# Nanobody recognition of a protein E-like domain

The target was a surface-adhesin protein E-like domain from a protein of the Nitrospiraceae. Its binding site was a face of β-strands, mixing nonpolar and polar side chains, with a loop alongside.

Target sequence: MTDRWNYMTRALLITLLMLNSGPAYAEWMSLGSSESGTTVYADPATMRHEGDLVKMLVLFDFKSKQTKADISYLSAQAQMEYDCAEQRYEGHAVLYFSGNMGNGPLLDRSSGKGRWLRISPGSLDHDLWKLACGKK

Starting nanobody: QVKLQESGGGLVQPGESLTLSCAVSVRISRFNAVGWYRQAPGKQREMVASINSNGDPYYLDSVKGRFTVSRDNTKNTVKLQMNSLKPEDTAIYYCNAVRITSDGIEDYWGQGTQVTVSS

Computed backbone of the complex, before any changes:
């Protein structure tokens, strides 16, 4: 009956170390790849709810260079918004990076509303919507 | 308010080294990219080195092998180790941090620190 205090101290220490040693980098959760080889990631820790709307940060990582105006980029990080009532989504702020996984020069910054797009059943956009809206 | 404070600039001879440091007033792990830009007189600002949210570094070709960027997420600092300095490296060096929040893009710059390499 001598080490109950030491056991509780060890448990507290382990818990405190876990809380104090949070991840050094972003925690990207892979949602899979499209047929074009685009891999999509979400950061659920960025998720924010306002009524039926949910905002979440998403990373698009491309196998081949993409073109926007005069820039070529390999990844984009976007604040996405999902409508849980209407099964639609829209992109907001976007950062365009020359390299994969948000690496290399930040080539462009785009702010403003896109337009709402319908979610196709079985798509990666549908999987992101399910994640954001807590659906099966 | 997010604040970026650079230090470590100065006047050096060719072949010498400098370490730049950038103190950030908030957690740098929450930024999509942090890094260093430079601007020489009469030239456009250019990215020198960056670290993405995964911790992957990127370097301008002309500094690869001479410069090393690093970050310390516990001290919220970004450092640029500059070795084998050349007169062409003479510029004002700026710390930059960019992130997306629910309110949009936040893009922060330090005031800059001068690096001068004698010719």
């Amino acid at each position: 009956m001598t080490d109950r205090w030491n056991y509780m101290t060890r448990a507290l220490l382990i818990t405190l170390l876990m809380l104090n040693s949070g991840p050094a980098y972003a925690e990207w959760m892979s949602l899979g790849s499209s047929e074009s080889g685009t891999t999509v990631y979400a950061d659920p820790a960025t998720m924010r709810h306002e009524g039926d709307l949910v905002k979440m940060l998403v990373l698009f990582d491309f196998k081949s260079k993409q073109t926007k105006a005069d820039i070529s980029y390999l990844s984009a990080q976007a604040q996405m918004e999902y409508d849980c009532a209407e099964q639609r989504y829209e992109g907001h702020a976007v950062l365009y990076f020359s390299g994969n996984m948000g690496n290399g020069p930040l080539l462009d910054r785009s702010s403003g509303k896109g337009r709402w797009l319908r979610i196709s059943p079985g798509s990666l956009d549908h999987d992101l919507w399910k994640l954001a809206c807590g659906k099966k | 308010q997010v604040k970026l404070q650079e230090s470590g600039g100065g006047l050096v001879q060719p072949g010498e080294s400098l370490t730049l440091s950038c103190a950030v007033s908030v957690r740098i792990s929450r930024f999509n990219a942090v890094g260093w830009y430079r601007q020489a007189p009469g030239k456009q600002r250019e990215m020198v080195a960056s670290i993405n949210s995964n911790g992957d570094p990127y370097y301008l070709d002309s500094v690869k092998g001479r410069f090393t960027v690093s970050r310390d997420n516990t001290k919220n600092t970004v450092k640029l180790q500059m070795n084998s300095l050349k007169p062409e490296d003479t510029a004002i060096y700026y710390c930059n941090a960019v992130r997306i929040t629910s309110d949009g893009i936040e893009d922060y710059w330090g005031q800059g620190t001068q690096v001068t390499v004698s010719s």

Residues are numbered sequentially along each chain, not by an antibody scheme. Every structure and binding outcome here came from computation, and none from measurement.

Initially, the nanobody's CDR3 lay across the strands around target Leu57, Leu95 and Arg109. CDR1 met target Gln77 and Phe97, while CDR2 reached the target loop around Gly104 and Pro105. Each trial altered the nanobody and was compared with the baseline, the best design up to that point.

## Trial 1. Tyr58→Arg + Ile100→Ser

This pair was predicted to be severely damaging, and the baseline stood. Tyr58 in CDR2 had rested on target Gly104 and Pro105, while Ile100 in CDR3 had covered target Leu57, Gln77, Ala78, Gln79, Ala93 and Leu95. The variant had no reliable pose. Both substitutions traded hydrophobic surface for polar groups, so either could have been responsible.

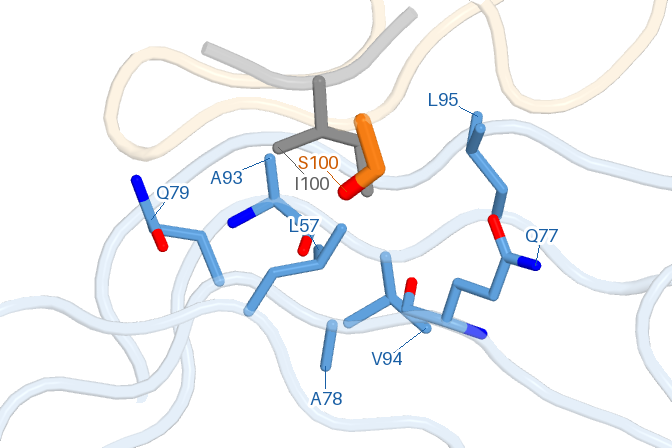
Ile100→Ser is overlaid on the baseline pose near target Leu57, Ala93 and Leu95, with the old side chain gray, the new one orange and target residues blue. Here and below, any dashes link polar atoms that lie close in one sampled model; the text goes by what most predictions agree on, which may be fewer bonds.

## Trial 2. Gly55→Ser

The substitution was predicted to be tolerated, with no real gain, and was not adopted. Neither residue at this CDR2 position made steady contact with the target. The pose shifted: among other changes, nanobody Ala33 picked up target Leu106 as nanobody Val98 lost it. Such exchanges apparently balanced out.

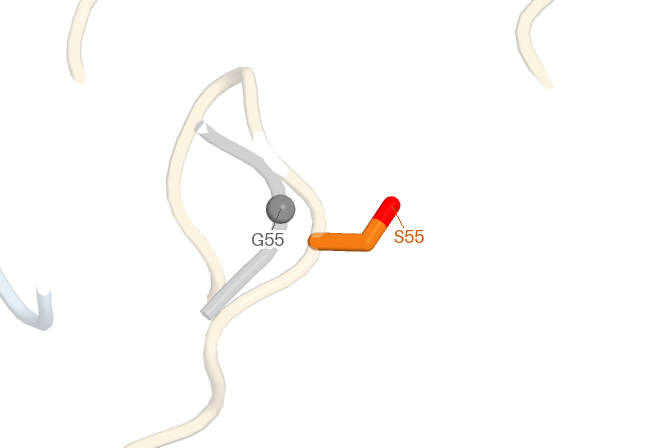
Gly55→Ser is shown with the old binder laid onto the new pose and no target residue close enough to draw.

## Trial 3. Ser53→His + Ile100→Trp

Together these were predicted to be highly damaging, and both were dropped. Ser53 in CDR2 had shared a backbone hydrogen bond with target Ala26, and Ile100 had packed around target Leu95. No convincing placement emerged for the variant. Tryptophan is hydrophobic but may have been too bulky for this patch, although the histidine could also have disturbed the fit.

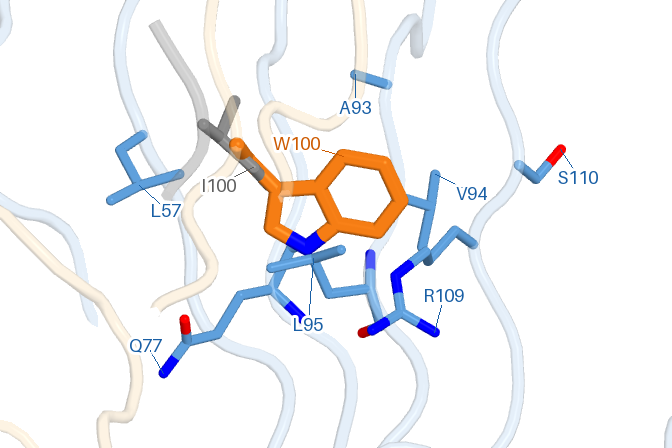
Ile100→Trp is overlaid on the baseline pose beside target Leu57, Gln77, Leu95 and Arg109.

## Trial 4. Ser50→Glu + Ile105→Thr

The baseline stayed, as this combination was predicted to be very damaging. Ser50 in CDR2 had only grazed target Gly104, whereas Ile105 in CDR3 had packed against target Ala93, Leu95 and Arg109. The variant could not be placed with confidence. Glutamate may have pushed a charge against the target loop, or threonine may have offered too little nonpolar surface.

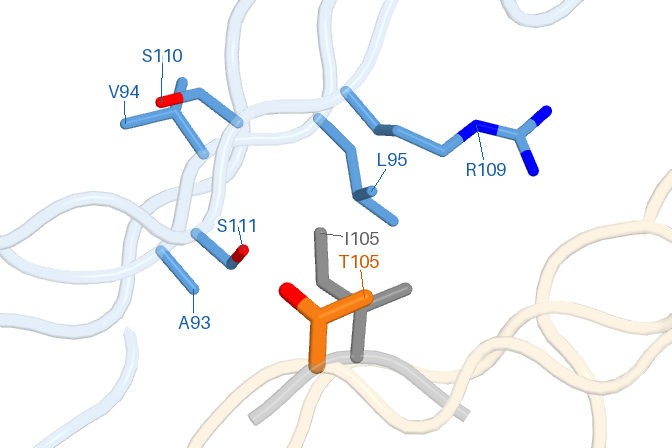
Ile105→Thr is shown beside target Ala93, Leu95 and Arg109.

## Trial 5. Asn52→Phe + Ser102→Tyr

These aromatic substitutions were predicted to be damaging and were discarded. Asn52 in CDR2 had hydrogen-bonded to the backbone of target Met101 and touched target Gly102 and Asn103. Ser102 in CDR3 had bonded through its own backbone to target Lys55. The new pose was uncertain, but phenylalanine cannot replace an amide's hydrogen bonding, and either ring might have crowded its surroundings.

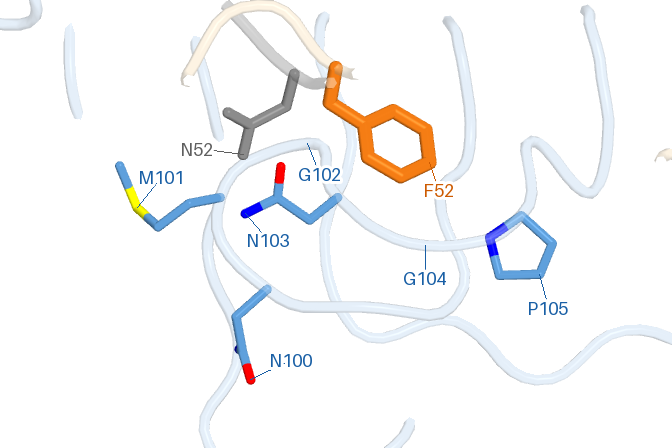
Asn52→Phe is shown beside the target loop from Asn100 to Pro105.

## Trial 6. Thr101→Pro

Proline was predicted to be tolerated, leaving the baseline unchanged. This CDR3 position kept its backbone hydrogen bond to target Gln79, presumably through the carbonyl, since proline lacks an amide hydrogen. Nanobody Asp103 gained a salt bridge to target Lys55, and nanobody Ile105 reached target Ser111, but these additions brought no clear benefit.

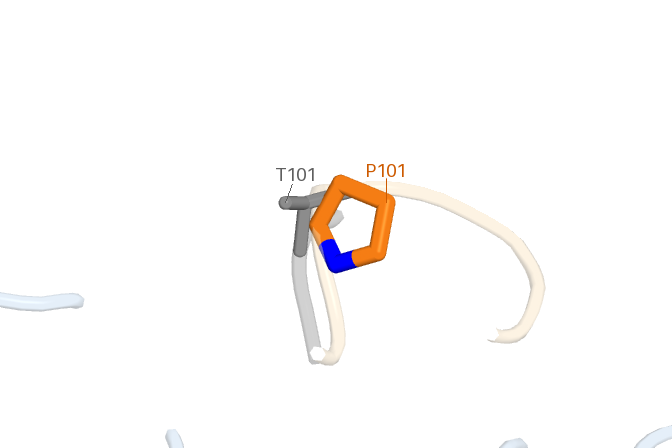
Thr101→Pro is shown with no target residue near enough to be drawn.

## Trial 7. Tyr58→Arg + Asp107→Tyr

The pair was predicted to be strongly damaging and was set aside. Tyr58 had lain on target Gly104 and Pro105, and Asp107 in CDR3 had formed a salt bridge with target Arg109. No dependable pose remained. Arginine at position 58 had now appeared in two poor variants, but never alone, and losing the acidic residue was an equally plausible cause.

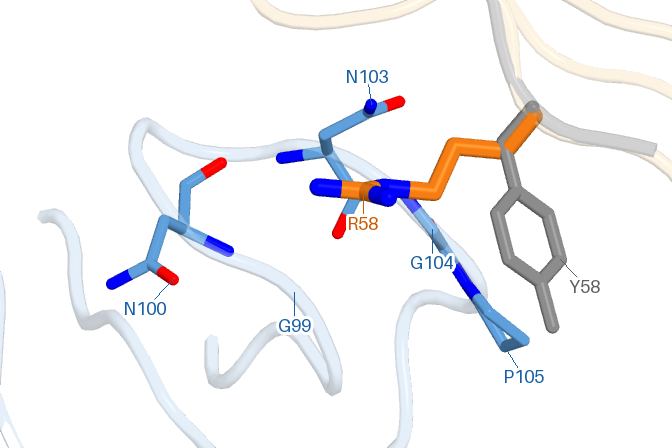
Tyr58→Arg is overlaid on the baseline pose near target Asn103, Gly104 and Pro105.

## Trial 8. Pro57→Ala

Alanine was predicted to be advantageous, and this variant became the baseline. Pro57 in CDR2 had only brushed target Asn103, and Ala57 made no lasting contact. The pose moved, bringing nanobody Ala33 onto target Leu106 and nanobody Ser102 into a hydrogen bond with the backbone of target Thr46. The backbone bonds from CDR3 to target Gln79 and Lys55 were lost. The effect was probably indirect, with the removal of proline's constraint letting the nanobody settle differently.

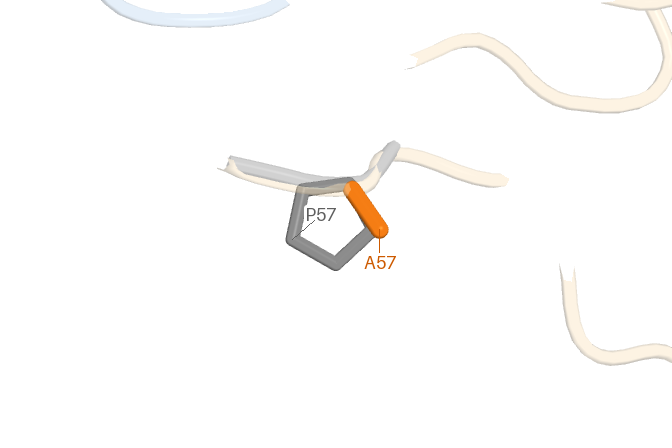
Pro57→Ala is shown with the old binder laid onto the new pose and no target residue within drawing range.

## Trial 9. Asn32→His + Ile100→Leu

Both substitutions were carried forward, the pair being predicted to be advantageous. In CDR1, His32 preserved the asparagine's hydrogen bond to target Gln77 and its packing on target Leu95, while adding target Phe97. An imidazole suits such a spot because it is both polar and aromatic.

Leu100 retained target Leu57, Gln77, Ala78, Ala93 and Leu95 but gave up Gln79 and Val94. Elsewhere, nanobody Ser50 gained a hydrogen bond to the backbone of target Leu106, and nanobody Ile105 left target Ala93 and Leu95. This trial alone could not apportion the benefit.

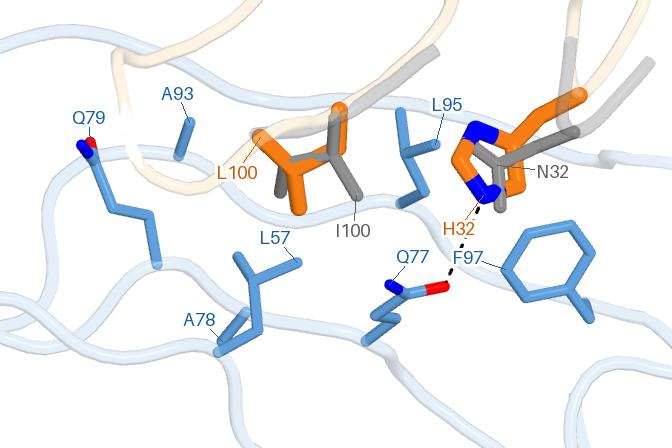
Asn32→His and Ile100→Leu are shown with target Leu57, Gln77, Ala93, Leu95 and Phe97.

## Trial 10. Tyr58→His + Asn96→Gly

This variant was predicted to be severely damaging and was not kept. His58 packed on target Pro105 and Leu107, as tyrosine had in the baseline. In CDR3, however, Gly96 lost the asparagine's hydrogen bond to target Arg109, and a new backbone bond from nanobody Ala97 to that arginine evidently did not compensate. Nanobody His32 also lost target Gln77 and Leu95. The contacts cast more suspicion on glycine, without isolating it.

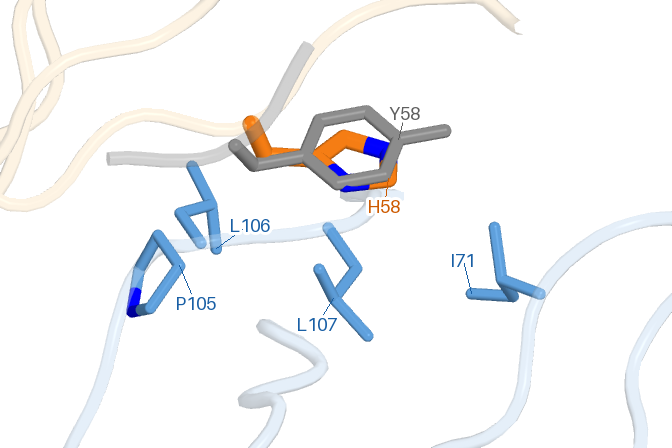
Tyr58→His is shown with target Ile71, Pro105, Leu106 and Leu107.

## Trial 11. Thr101→Gln + Asp103→Phe

These CDR3 substitutions were predicted to be damaging, so the baseline held. Gln101 made a backbone hydrogen bond to target Gln79, which threonine had scarcely touched. Phe103 replaced the aspartate's salt bridge to target Arg48 with packing, and nanobody Ser102 lost contact with that arginine. A hydrophobic ring may have suited this charged region poorly, though glutamine could have contributed.

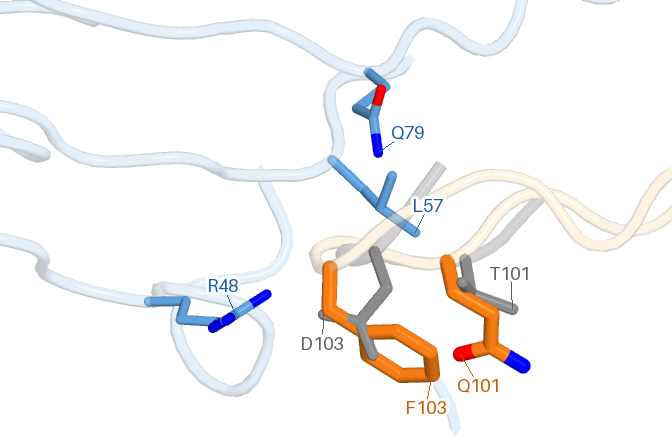
Thr101→Gln and Asp103→Phe are shown with target Arg48, Leu57 and Gln79.

## Trial 12. Asn54→Asp + Asp103→Glu

The pair was predicted to be advantageous and formed the next baseline. Position 54 in CDR2 had no steady target contact before or after. Glu103 in CDR3 lost the salt bridge to target Arg48 and only skimmed that residue and target Lys55 and Gln79. The contacts did not explain the gain. Added negative charge might have helped at longer range, and that particular salt bridge appeared dispensable.

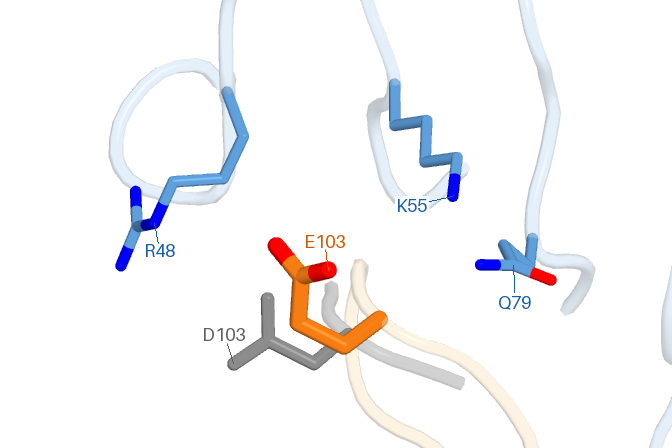
Asp103→Glu is shown near target Arg48, Lys55 and Gln79.

## Trial 13. Asn96→Pro

On its own, proline was predicted to be highly damaging, and asparagine was retained. The hydrogen bond from this CDR3 position to target Arg109 disappeared, while nanobody Ile105 regained target Leu95. Glycine had lost the same bond, suggesting that the amide mattered, although both replacements could also have disturbed the backbone at the base of CDR3.

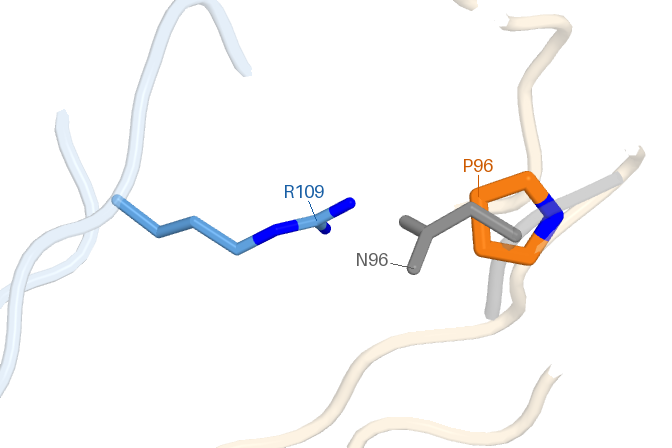
Asn96→Pro is shown beside target Arg109.

## Trial 14. Leu100→Ile

Restoring isoleucine was predicted to be damaging, so leucine stayed. Ile100 kept target Gln77 and Leu95 but lost Leu57, Ala78 and Ala93, although nanobody Ile105 returned to target Leu95. The two residues are isomers, so shape was the likely cause: leucine branches farther from the backbone and apparently fitted this pose better. This supported a role for leucine in the gain of trial 9.

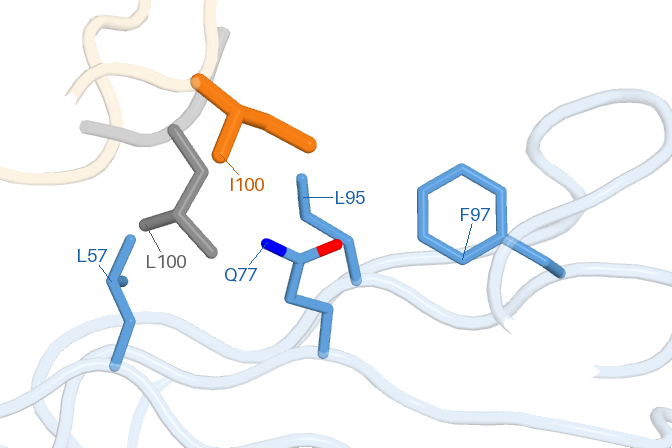
Leu100→Ile is shown with the old binder laid onto the new pose, beside target Leu57, Gln77, Leu95 and Phe97.

## Trial 15. Asp107→Lys

This charge reversal was predicted to be severely damaging and was rejected. Asp107 in CDR3 had formed a salt bridge with target Arg109, and the lysine variant had no trustworthy pose. Lysine probably replaced attraction with repulsion. The earlier tyrosine variant was also consistent with a need for an acid here.

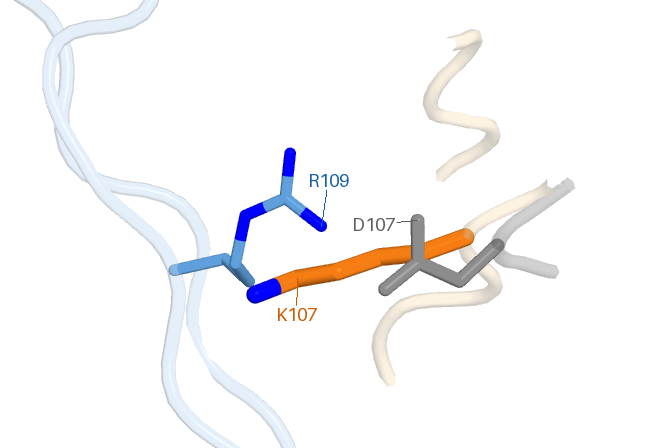
Asp107→Lys is overlaid on the baseline pose next to target Arg109.

## The resulting design

The best design came from trial 12 and carried Asn32→His + Asn54→Asp + Pro57→Ala + Ile100→Leu + Asp103→Glu. It was predicted to bind far better than the starting nanobody, with a confidently modelled interface.

Final nanobody: QVKLQESGGGLVQPGESLTLSCAVSVRISRFHAVGWYRQAPGKQREMVASINSDGDAYYLDSVKGRFTVSRDNTKNTVKLQMNSLKPEDTAIYYCNAVRLTSEGIEDYWGQGTQVTVSS

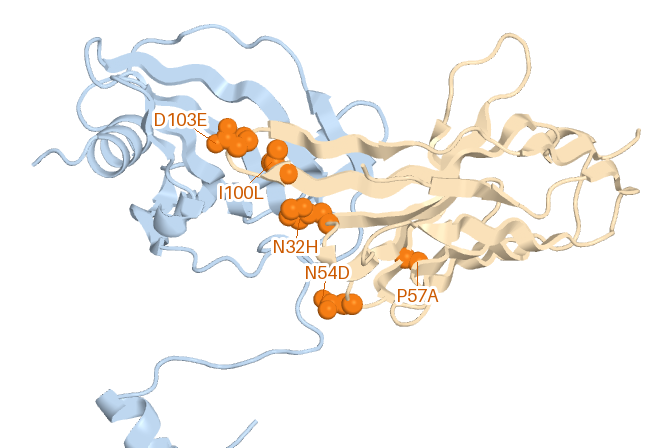
The final complex is shown with the target pale blue, the binder pale orange and the side chains that differ from the start as orange spheres.

## What the target favors

The predictions favored a medium-sized aliphatic residue, preferably leucine, at nanobody position 100, covering target Leu57, Ala93 and Leu95. They also favored an amide at nanobody position 96 and an acid at 107, both engaging target Arg109, which the framework's Tyr37 also hydrogen-bonded in the final model.

Around these anchors, nanobody His32 joined target Gln77, Leu95 and Phe97, and nanobody Tyr58 rested on target Pro105 and Leu107. Small polar nanobody residues, Ser50, Asn52 and Ser102, bonded to the target backbone. These preferences were less certain, since none was tested alone. Alanine was favored over proline at nanobody position 57, apparently indirectly.

The clearest things to avoid in the nanobody were a positive charge at 107 and proline at 96. On the evidence of paired substitutions only, the predictions also discouraged serine or tryptophan at 100, arginine at 58, glycine at 96, threonine at 105, and large side chains in place of the small polar ones.